How does a small protein hold a surface that mixes positive charges with oily side chains? Lysines and arginines invite acidic partners, though water competes for those pairings, while nonpolar patches call for a close fit. The site here, on the protein component of ribonuclease P from the Microgenomates group, poses both problems.

Target sequence: MLPKKNRLTLKADFQTVLKQGKIQHAKYYAFSCVLTEAPEKKVGIIVSNKISKKAVERNKIRRAARAAAQEMLENLPNGILGVFLAKPQANLQTHGVLNKDAREVLKKVV

Starting minibinder: SDMDLNVAREYAKEYGLSEKALNEKKEYLKKNYGASDEEVAEALYFYALKFAVLNGEKPDDDD

Predicted structure:
Amino acid sequence: MLPKKNRLTLKADFQTVLKQGKIQHAKYYAFSCVLTEAPEKKVGIIVSNKISKKAVERNKIRRAARAAAQEMLENLPNGILGVFLAKPQANLQTHGVLNKDAREVLKKVV
Amino acid sequence: SDMDLNVAREYAKEYGLSEKALNEKKEYLKKNYGASDEEVAEALYFYALKFAVLNGEKPDDDD
Repeated sequence: MLPKKNRLTLKADFQTVLKQGKIQHAKYYAFSCVLTEAPEKKVGIIVSNKISKKAVERNKIRRAARAAAQEMLENLPNGILGVFLAKPQANLQTHGVLNKDAREVLKKVV
Repeated sequence: SDMDLNVAREYAKEYGLSEKALNEKKEYLKKNYGASDEEVAEALYFYALKFAVLNGEKPDDDD
């Protein structure tokens, strides 16, 4: 589980990353990120309610992305602020499929 | 997937992004990059999603 200290939570940080970040794509996720001078690494995830009205399905997509971020945390650049953006086709995919895809998009920023 | 384009259009309407802005983005992608229909749909989805968040949609949190 991605530690709370490594989770992007502030609305202003989400807005900064989406406005100024460079975006990478995989099949089920995109990932937008910026590099700061701070040492902390922070990752958030956006899953639109238009992808699914069911919270359990949205949480499955969130958990798979957070697991990928935890697995690759050492490899992420110091000071990274990043946001996963789930794609609609992520709906109803398995954890394994989603986690693999999230790791693939993160490899593009390592 | 046609879900990407439909989601993008719904976000555009809900958050005040005009049909004109969406069409201008679509034409720009086709003219300048030769984007396929699928590539256009994906780009419009992310354009609308970014617009929604920048105009105040709540960020990710566990439900």

Every structure and binding outcome here comes from computation rather than experiment. The binder's first helix lies against target K50 and P88. Its third runs past the target's strands toward a helix bearing Q15 and L18, and its acidic tail meets target arginines. Each design edits the baseline, the best binder so far.

Problem: How does E57M stack up against the starting baseline in predicted binding?

Solution: Ahead of it. The glutamate in this binder loop has no stable partner, whereas methionine grazes target I46. Binder D60 loses its packing against target R62. A flexible, nonpolar chain plausibly suits an isoleucine neighbour better than a charge does, though so light a touch explains little. E57M joins the baseline.

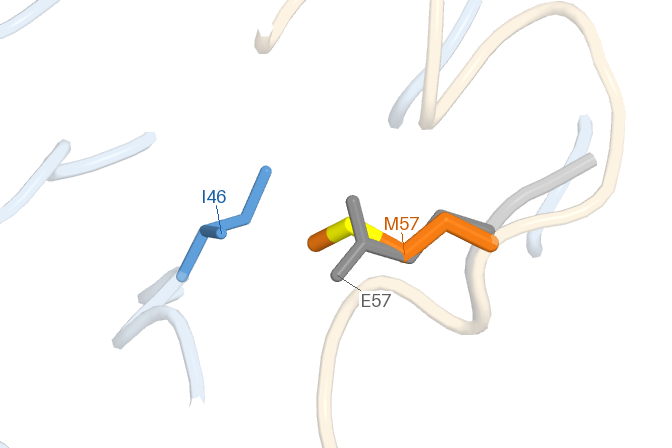
E57M near target I46, with the old side chain gray, the new one orange and target residues blue. Only one of the repeated predictions is pictured each time, with dashes for its possible hydrogen bonds; the text counts only contacts that most of the models share.

Problem: Does Y11W weaken or strengthen the modelled grip?

Solution: It weakens it. Both rings, on the first helix, hydrogen-bond to target S48 and rest against target S48 and K50. Elsewhere, packing is lost between binder E42 and target K87, and between binder D60 and target F14. The larger ring may shift the binder without adding anything.

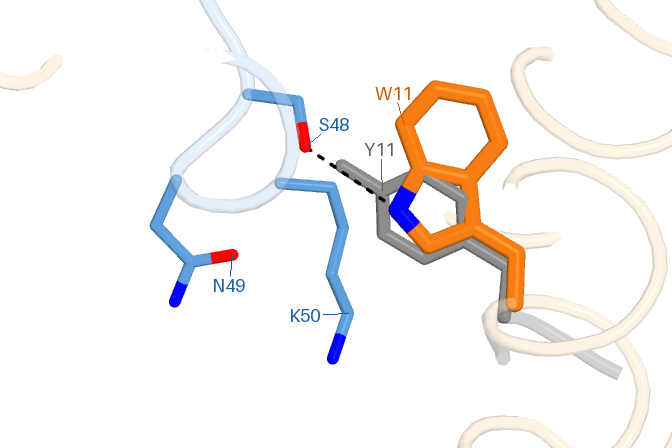
Y11W beside target S48, N49 and K50.

Problem: Were the binder to carry Y45W, how would it be expected to fare?

Solution: On par with the baseline, which stays. This third-helix tyrosine hydrogen-bonds to the backbone of target A86 and lies against K87 and P88. Tryptophan gives up the bond but covers all of these residues, while binder D4 and Y11 lose some packing. Extra ring surface may offset the losses.

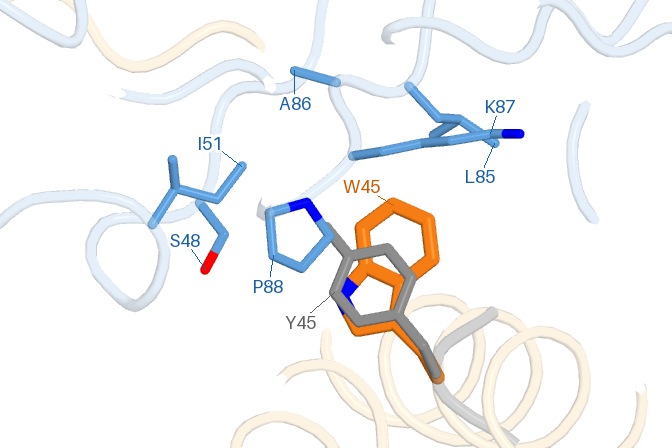
Y45W with target A86, K87 and P88.

Problem: What does F46M/P59V do to predicted recognition of the target?

Solution: Recognition looks essentially the same, so neither edit is kept. On the third helix, methionine retains phenylalanine's contacts with target A30, L85 and K87, trading H25 for I23. In the tail, valine meets target F14 and I46 as proline does. Both remain nonpolar, which may explain the tie, although opposing effects could also cancel.

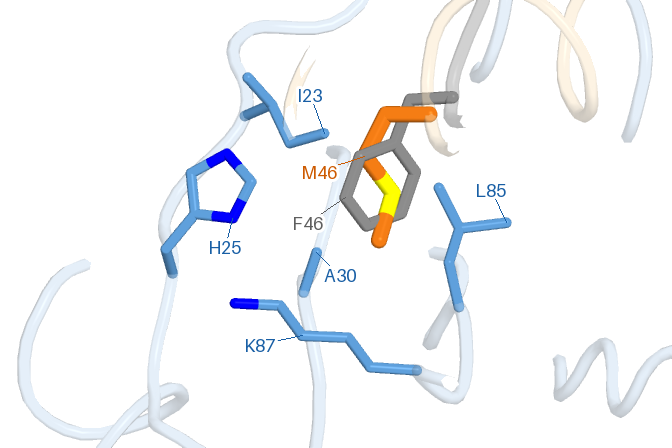
F46M among target I23, H25, A30, L85 and K87.

Problem: Where does F46W stand against the baseline in the predictions?

Solution: Far behind. Tryptophan touches the same target residues, H25, A30, L85 and K87, and binder V53 loses its backbone hydrogen bond to target Q15. These contacts hardly explain so large a drop. Perhaps a space that accepts phenylalanine or methionine is too tight for a fused ring.

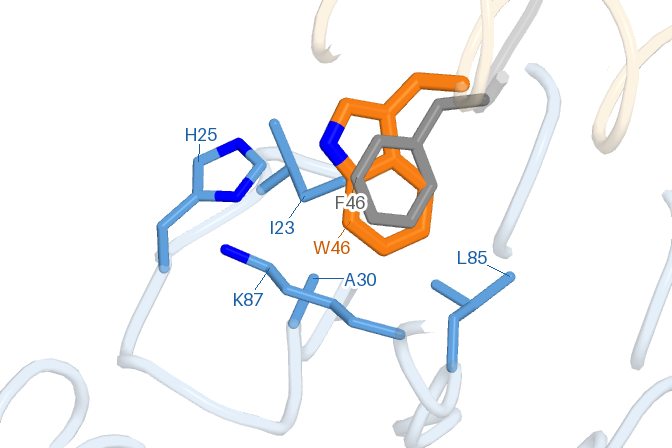
F46W with target H25, A30, L85 and K87.

Problem: Is the computed grip stronger or weaker with Y45A?

Solution: Much weaker, and the binder can no longer be placed reliably. Alanine has neither the hydroxyl that reaches the target's A86 backbone nor the ring that covers K87 and P88. Since tryptophan manages without that hydrogen bond, the missing bulk is the likelier cause.

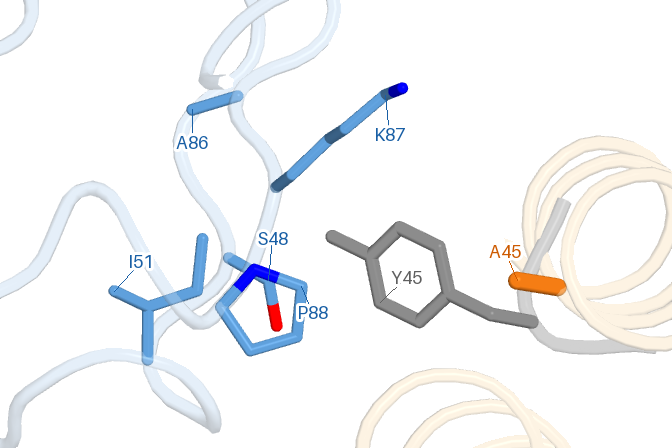
Y45A opposite target A86, K87 and P88.

Problem: How would a binder with E42A/L49F be expected to fare?

Solution: Far worse than the baseline. Both edits sit on the third helix. Alanine abandons the glutamate's salt bridge and packing with target K87. Phenylalanine extends leucine's contact with target I46 to S48 and L85, while binder D4 slips off target P88. The lost charge pair, crowding by the ring, or both could be responsible.

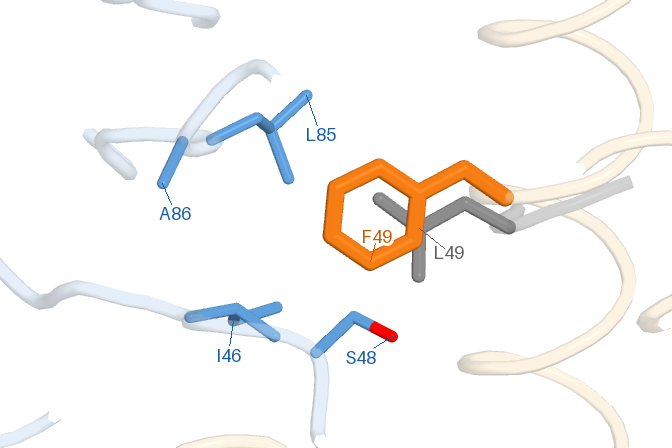
L49F near target I46, S48 and L85.

Problem: How does V53Y/D61E affect modelled recognition?

Solution: Recognition suffers. Valine, on the third helix, touches target L18 and makes a backbone hydrogen bond to Q15. Tyrosine loses that bond and spreads over F14, L18 and I46, while binder P59 loses F14 and I46, suggesting that the ring displaces it. In the tail, aspartate only brushes target R62, and glutamate only brushes N59 and R62. Neither edit is isolated.

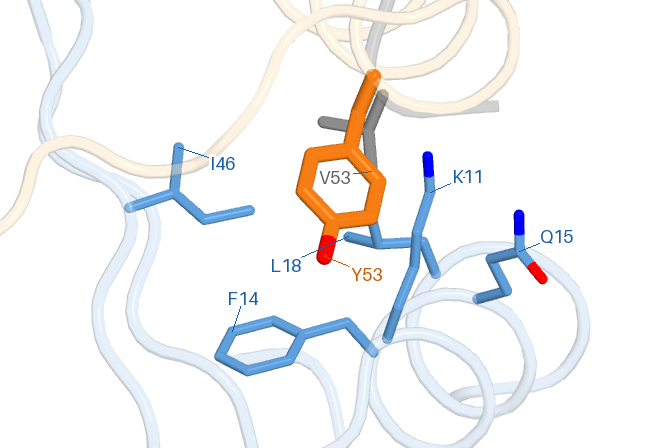
V53Y beside target F14, Q15, L18 and I46.

Problem: How does K50D/V53Y compare with the baseline on predicted binding?

Solution: It falls far behind, with no trustworthy placement from which to read new contacts. The binder's own K50, on the third helix, lightly touches target L18 and K19. An acid near K19 might seem attractive, but aspartate is short and a poor helix former. It may compound any crowding from tyrosine replacing the valine beside target L18.

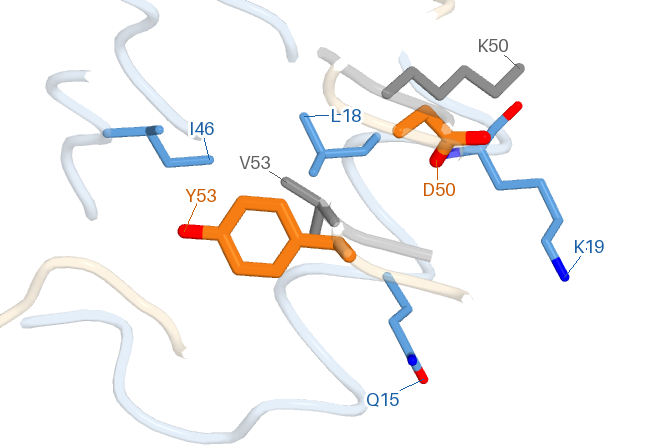
K50D/V53Y near target Q15, L18, K19 and I46.

Problem: Does D4L tighten or loosen the predicted hold?

Solution: Neither, and the baseline stands. Aspartate and leucine both lean on target P88 from the first helix, so this contact seems not to need a charge. Binder E10 loses target K50, and V53 its bond to target Q15, with little net effect.

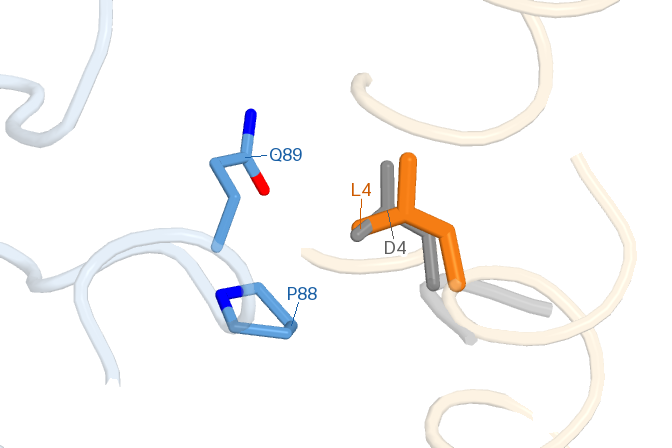
D4L next to target P88 and Q89.

Problem: With D4S/L49F, what should we expect of binding?

Solution: It is likely worse than the baseline. The small serine only skims target P88 and Q89, where aspartate sits against P88. Phenylalanine again adds target S48 and L85 to leucine's I46. Both designs with this ring fall behind, which casts suspicion on its bulk, but each carries another edit.

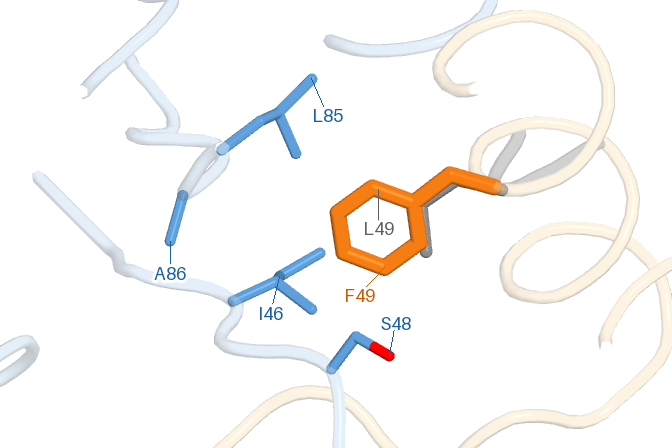
L49F with target I46, S48, L85 and A86.

Problem: What is the effect of E42Y on computed recognition?

Solution: Recognition declines. Tyrosine lies against target K87 and Q89 and hydrogen-bonds to Q89, but cannot reproduce glutamate's salt bridge to K87. Taken with the design containing E42A, this suggests that the negative charge matters more here than added surface.

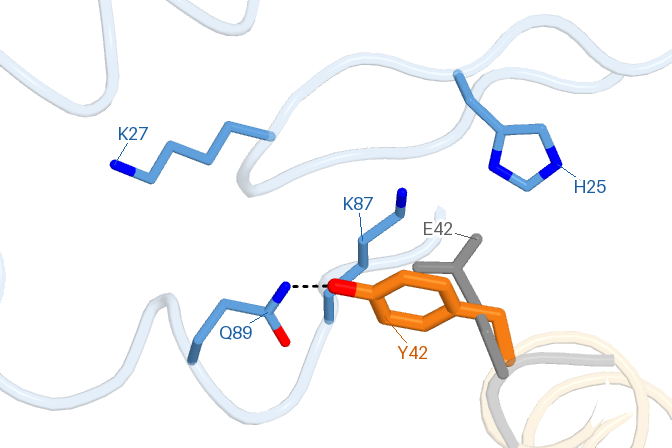
E42Y near target K87 and Q89.

Problem: How does Y45M/F46A measure up in the predictions?

Solution: Far below the baseline, without a dependable bound arrangement. The edits remove the neighbouring rings that cover target A86 to P88 and the H25, A30 and L85 patch. Methionine cannot make tyrosine's hydrogen bond, and alanine probably leaves a gap, but their shares of the loss are unknown.

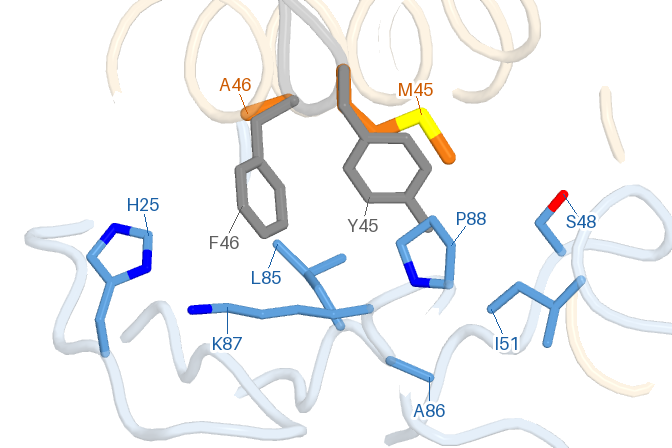
Y45M/F46A laid onto the earlier design's pose, with target H25, L85, A86, K87 and P88.

Problem: Does Y11L/P59V weaken or strengthen the modelled grip?

Solution: It strengthens it greatly, and both edits enter the baseline. Leucine gives up tyrosine's hydrogen bond and packing with target S48 but keeps target K50. Valine preserves proline's contacts with target F14 and I46. Binder M57 now settles against target S48, V7 against P88 and E14 against K50, although some contacts elsewhere go, including the bond to Q15. A smaller residue at 11 may let the binder seat better, consistent with the setback from tryptophan. Still, neither edit is tested alone, and P59V's earlier tie includes F46M.

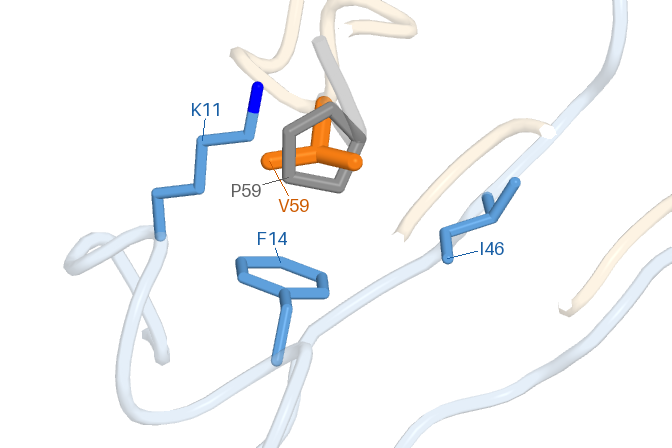
P59V beside target K11, F14 and I46.

Problem: Carrying E38D, how would the binder be expected to fare?

Solution: Level with the new baseline, so the edit is dropped. Neither acid holds a target partner from this third-helix position. Binder E42 regains packing against target K87, to no clear benefit.

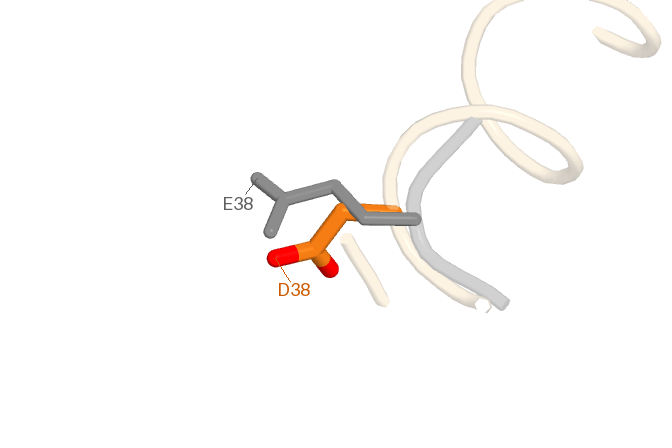
E38D, with no target residue close enough to draw.

Problem: What happens to predicted recognition with D37E?

Solution: It barely changes, and the baseline stays. This neighbouring position also makes no lasting target contact with either side chain, and E42 again rests against target K87. Lengthening an acid away from the interface apparently matters little.

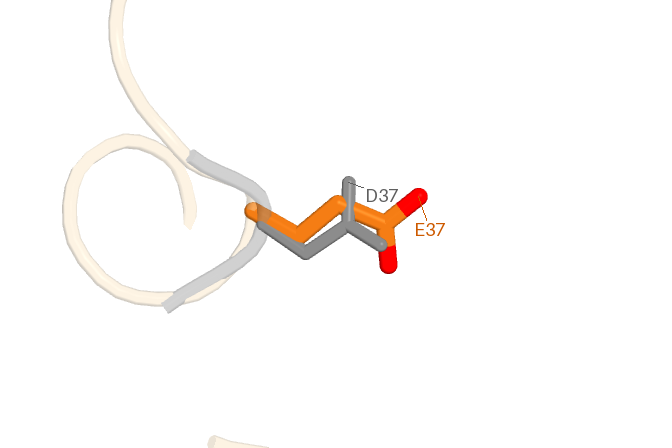
D37E, with no target residue near enough to be shown.

The best design overall is Y11L/E57M/P59V, predicted to bind far better than the start, with a confidently modelled interface.

Final sequence: SDMDLNVARELAKEYGLSEKALNEKKEYLKKNYGASDEEVAEALYFYALKFAVLNGMKVDDDD

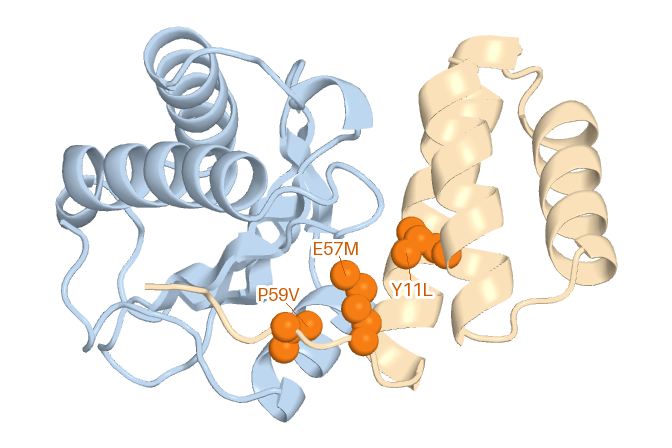
The whole final complex, with the target pale blue, the binder pale orange and side chains that differ from the start as orange spheres.

What, then, does this target want? The predictions favor a large aromatic at binder position 45 against target A86 to P88, a moderately sized hydrophobe at 46 over A30 and L85, and glutamate at 42 opposite K87. Around this core they favor methionine at 57 and, as a pair, leucine at 11 by target K50 and valine at 59 by F14 and I46. Binder positions 4, 37 and 38 tolerate some change.

The predictions argue against tryptophan at 11 or 46, alanine at 45 and losing the charge at 42. Less certainly, since those edits come in pairs, they discourage alanine at 46, aspartate at 50, and rings in place of binder L49 and V53.